The binder covers a surface of the target where helices rich in hydrophobic side chains, edged with charged ones, meet a loop carrying tyrosines and basic residues. The target is an HTH deoR-type domain-containing protein from Bacillota, or possibly one domain of it, and the binder is a helical minibinder of 75 residues. Every structure and binding effect described here is computed, not measured.

Target sequence: MAKNMTPSERRETILNVLCKRRQDTIANLAHEFDVSVRTIKYDIEELTLAHPIETIRGRYGGGVKVADGYYIGRKYLKPNQQELLKRLSEQLTDEDKAVMDSILRDFAL

Starting design: SETKEEIIALAHEIFDSYARAEIREVRRRMRAEGKPGSEEERREIREIRERLRRQRDALIGVLVRLVDRLEAEAQ

Round 1 makes E22D in the binder's first helix, where E22 forms a salt bridge with target R74. Is the variant predicted to bind at least as well as the start?

Result: Yes, it matches the start, which we keep. Its pose is uncertain, so we cannot tell whether the bridge survives.

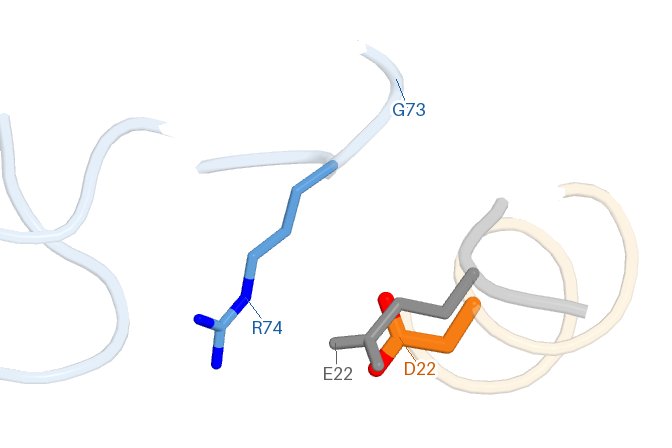
E22D beside target G73 and R74, with the old side chain gray, the new one orange and target residues blue. In every panel, a dashed line is a polar contact in that particular model; the text follows the consensus of the predictions, so the two can differ.

Round 2 makes A58S in the second helix, where the alanine grazes target V99. Is predicted binding worse?

Result: No, it is comparable, and A58 stays. No reliable pose shows what serine does.

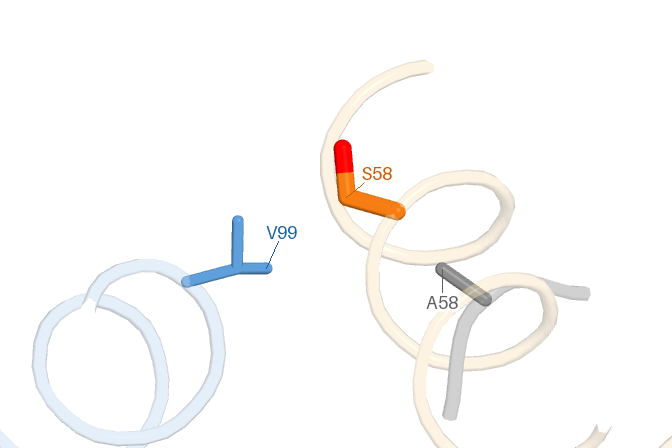
A58S beside target V99.

Round 3, A21Y, replaces a first-helix alanine that just brushes target G73 and K75. Would you predict an improvement?

Result: Yes, an improvement, and A21Y is carried forward. Tyrosine rests against target R74, and binder L10 now meets target Q81. The ring probably covers loop surface that alanine cannot reach.

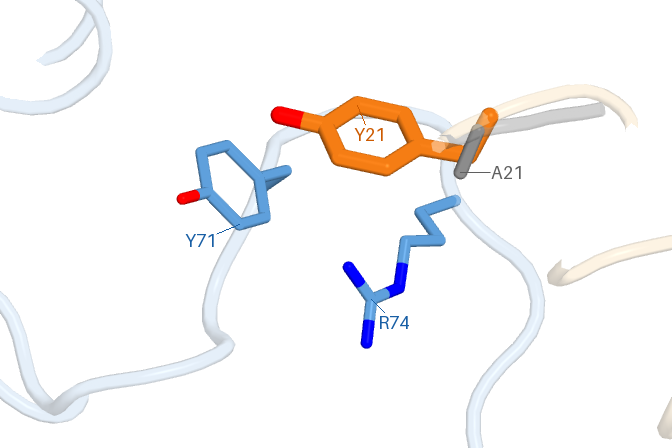
A21Y with target Y71 and R74, the designs overlaid.

Round 4, R65N, changes the second-helix arginine that forms a salt bridge with target D96. Is modelled complex formation favored or disfavored?

Result: Disfavored, with no dependable pose. Asparagine, shorter and neutral, presumably cannot replace the charge pairing.

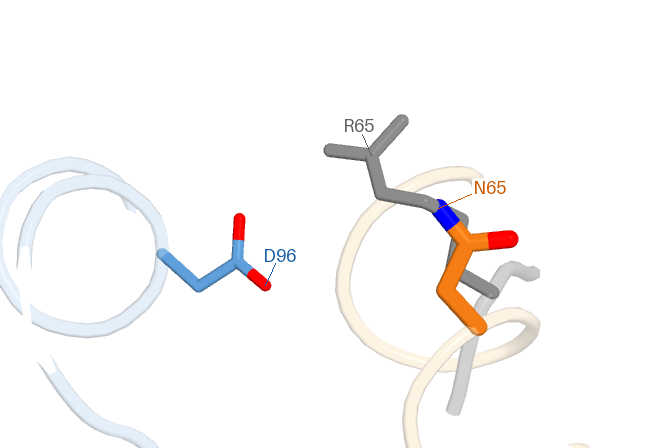
R65N beside target D96.

Round 5 makes R65L at that same partner of target D96. Is it predicted to equal the best design so far?

Result: No, it falls far short. The pose is unresolved, but leucine offers a carboxylate neither charge nor hydrogen bonds, which may explain the large loss.

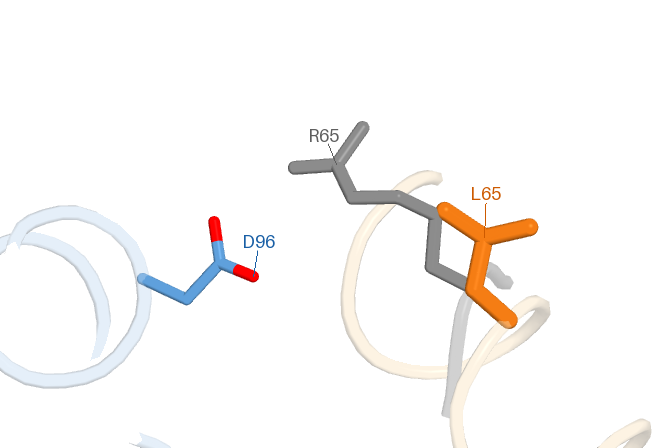
R65L beside target D96.

Round 6 makes F15V in the first helix, where phenylalanine lies against target F107. Is predicted binding worse?

Result: Yes, worse. The variant cannot be placed with confidence; valine is probably too small to stand in for the ring.

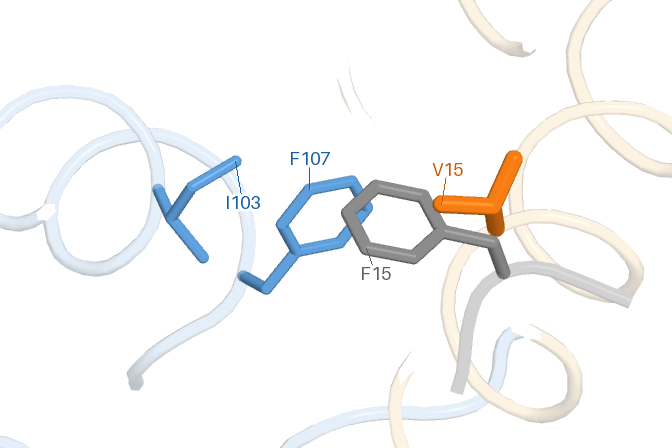
F15V with target I103 and F107.

Round 7, E13Y, replaces a first-helix glutamate in faint contact with target Q81. Is it a predicted improvement?

Result: No, roughly equal, so E13 stays. Tyrosine finds no lasting partner. Binder E22 and E25 gain contacts while L10, I14 and S17 lose some, perhaps an even trade.

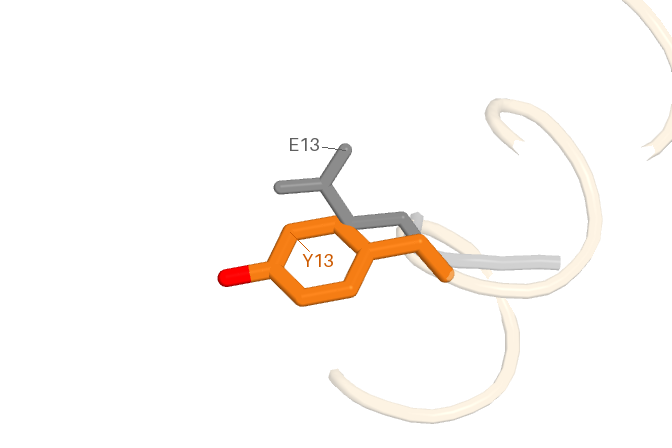
E13Y, with the old binder laid onto the new pose.

Round 8 makes L66F in the second helix, where leucine nestles against target L88 and L92. Does the prediction favor complex formation?

Result: It is disfavored. Phenylalanine keeps both partners and adds target Q91, so the contacts alone do not explain the loss.

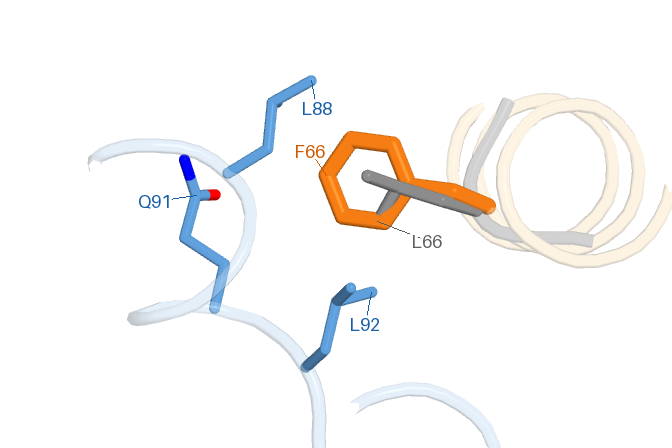
L66F with target L88, Q91 and L92.

Round 9, L66V, shortens the same neighbor of target L88 and L92. Does predicted binding reach that of the best design so far?

Result: No, it falls short, and the pose is doubtful. Valine may not extend far enough toward those leucines.

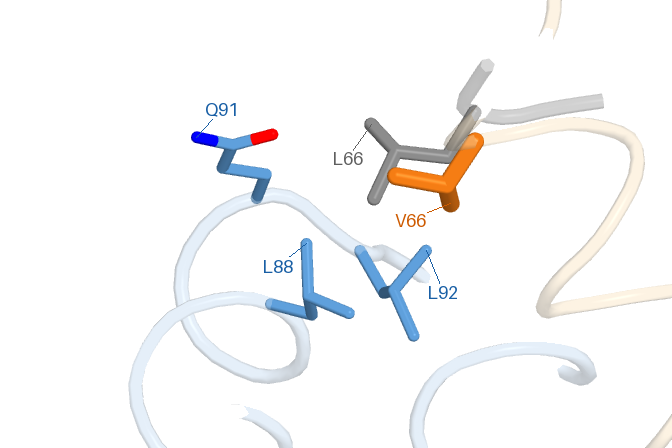
L66V with target L88, Q91 and L92.

Round 10, L66M, offers target L88 and L92 a flexible chain in place of leucine. Is modelled binding worse?

Result: Yes, worse, again without a trustworthy pose. Since all three hydrophobic replacements lose, leucine's particular shape seems to matter.

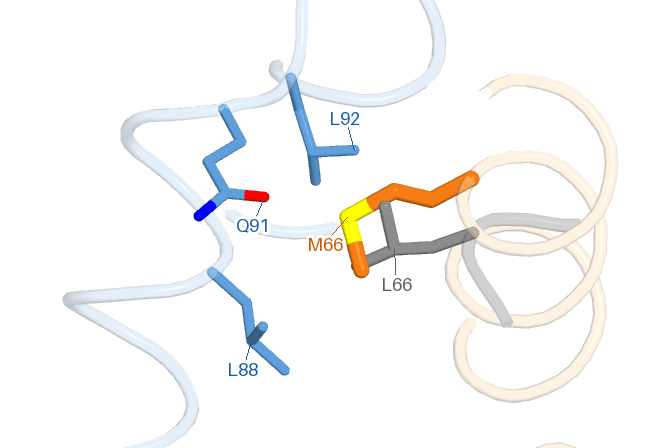
L66M with target L88, Q91 and L92.

Round 11 makes L70N late in the second helix, where leucine scarcely reaches target Q91. Should we expect an improvement?

Result: Yes, the prediction improves, and L70N joins A21Y. Asparagine hydrogen-bonds to Q91, plausibly a better match for that polar amide. Binder L66 also meets Q91, and binder E2 gains target L84 and R87.

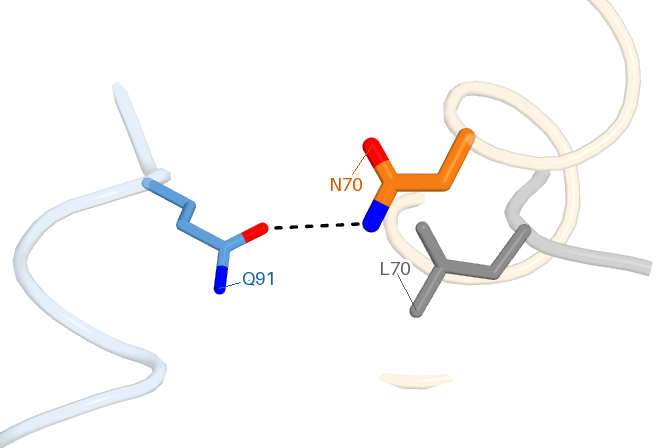
L70N beside target Q91.

Round 12, L63V, changes a second-helix leucine seated against target L88 and M100. Is the computed complex favored or disfavored?

Result: Disfavored. Valine only skims M100, the pose shifts, and salt bridges to target R87 and K78 disappear. Leucine's reach likely helps hold the binder in position.

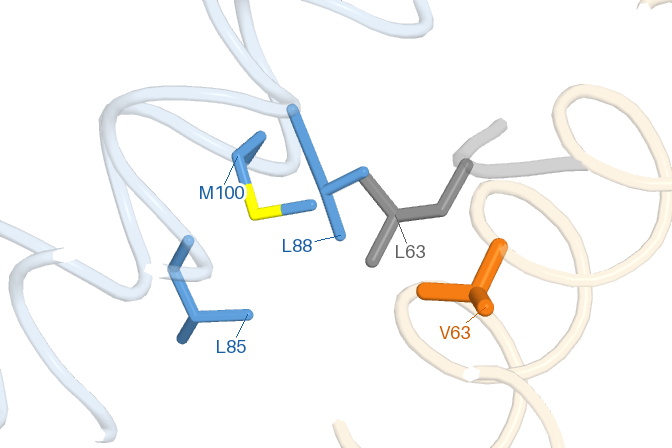
L63V with target L85, L88 and M100.

Round 13 makes E2D in the binder's opening loop, where glutamate touches target L84 and forms a salt bridge with R87. Does predicted binding hold up?

Result: No, it falls short. Aspartate keeps no steady contact despite having the same charge, probably because it is one carbon shorter.

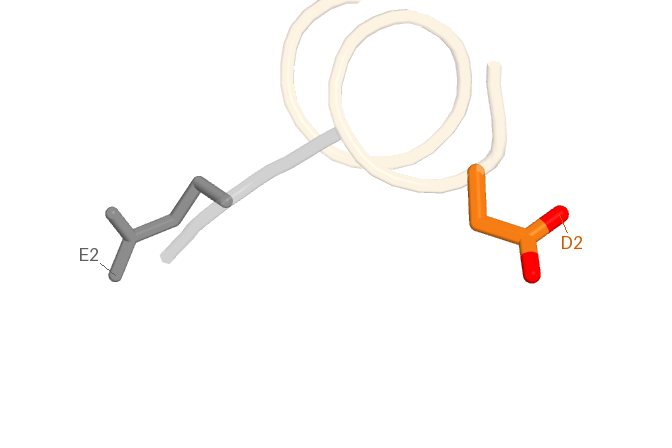
E2D, with the old binder laid onto the new pose.

Round 14 repeats F15V, now on the A21Y/L70N design, where F15 still leans on target F107. Is the variant predicted to bind worse?

Result: Yes, far worse. Valine has no stable partner, binder I14 loses target Q81, and binder S17 loses its hydrogen bond to target K75. The ring apparently steadies this stretch of the interface.

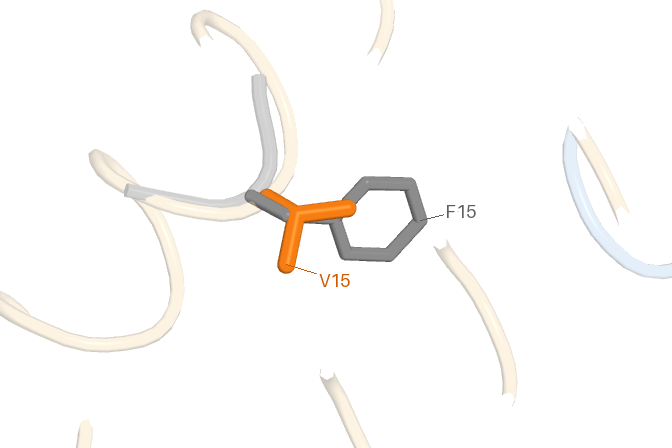
F15V, with the old binder laid onto the new pose.

Round 15, R65F, puts a ring in place of the arginine paired with target D96. Would you predict an improvement?

Result: No, a large step backward, with no convincing pose. As with asparagine and leucine, losing the positive charge is the likely cause.

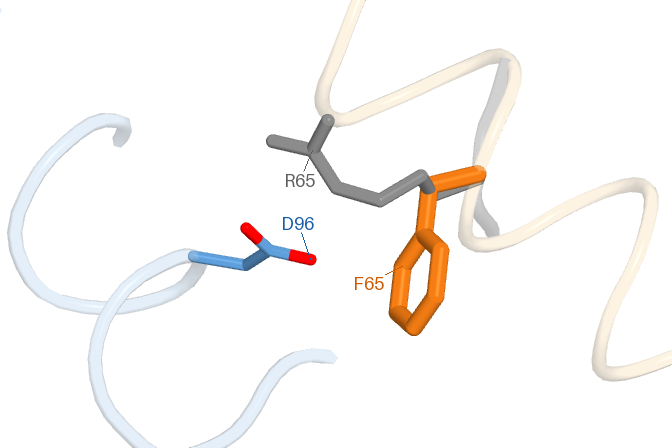
R65F beside target D96, laid onto the earlier design's pose.

Round 16 makes Y18R in the first helix. The tyrosine lies against target K75, Y76 and F107, hydrogen-bonding to their backbones and that of L77. Is modelled complex formation favored or disfavored?

Result: Favored, and Y18R is carried forward. Arginine still contacts K75 and F107, hydrogen-bonds to the backbones of target K75 and D106, and adds a salt bridge with D106. That charge pairing, perhaps helped by a new hydrogen bond from binder E13 to target Q81, may outweigh the contacts lost.

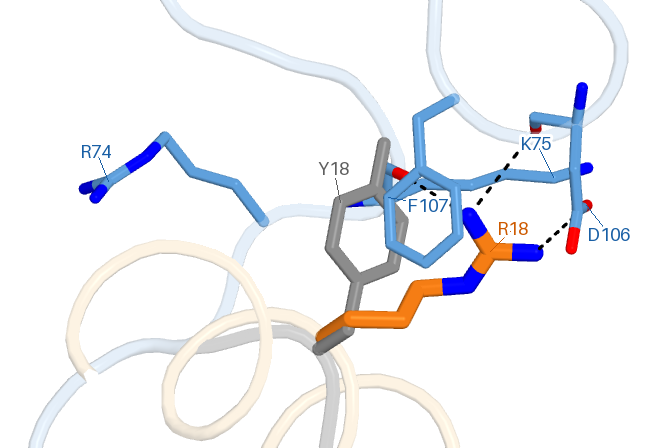
Y18R with target R74, K75, D106 and F107, the designs overlaid.

Round 17, R20K, changes a first-helix arginine resting on target Y70 and Y71. Is it predicted to be at least as good as the best design so far?

Result: Yes, it matches it, and R20 stays. Lysine only brushes target G69, Y71 and G73, suggesting that the arginine's packing adds little.

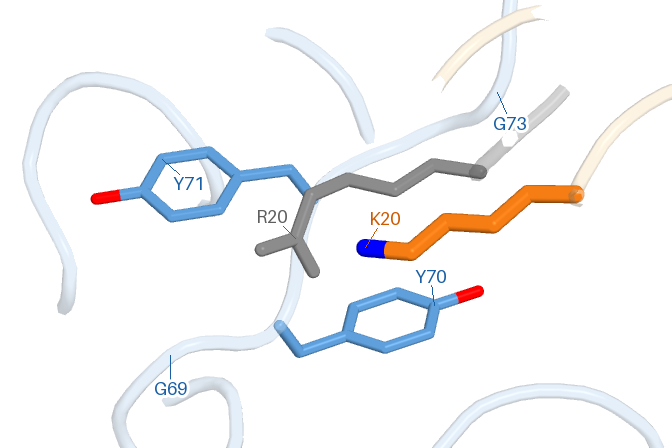
R20K with target G69, Y70, Y71 and G73.

Round 18, Y21F, removes the hydroxyl from the ring covering target G73, R74 and K75. Is predicted binding worse?

Result: No, the two are comparable, and Y21 stays. Phenylalanine covers the same residues, so the ring probably does the work.

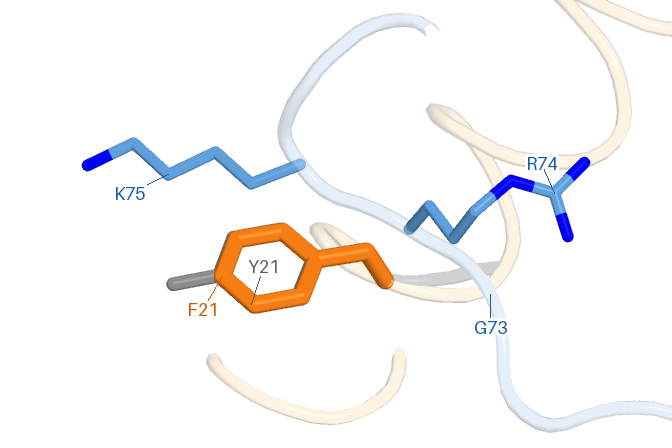
Y21F with target G73, R74 and K75, the designs overlaid.

The best design overall carries the mutations Y18R/A21Y/L70N. It is predicted to bind far better than the start, with a confidently modelled interface.

Final design: SETKEEIIALAHEIFDSRARYEIREVRRRMRAEGKPGSEEERREIREIRERLRRQRDALIGVLVRLVDRNEAEAQ

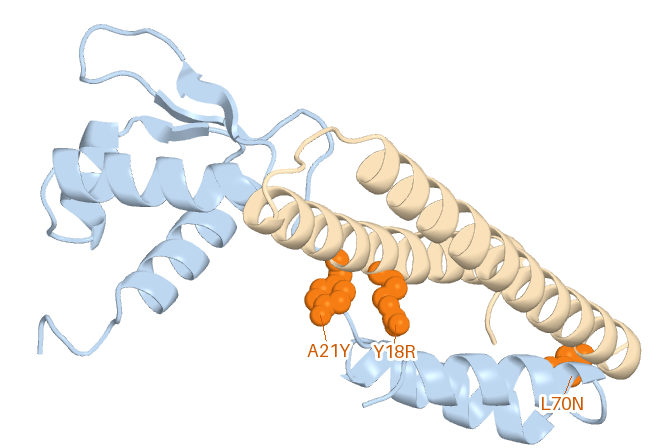
The final complex, with the target pale blue, the binder pale orange and side chains that differ from the start as orange spheres.

What, then, does this target want from a binder? On its hydrophobic surface, the predictions favor closely fitted side chains: phenylalanine at binder position 15 against target F107, leucine at 63 against target L88 and M100, and leucine at 66 against target L88 and L92. Over the target loop around R74, they favor an aromatic ring at binder position 21, with or without a hydroxyl.

Around that surface, they favor matched polar partners: arginines at binder positions 18 and 65 for target D106 and D96, glutamate at 2 for target R87, and asparagine at 70 for target Q91. Binder positions 13, 20, 22 and 58 each tolerate the one mutation tried. The changes to avoid, by these predictions, are shortening the side chains at 2, 15 or 63, reshaping the leucine at 66, and removing the charge at 65, especially for a hydrophobic residue.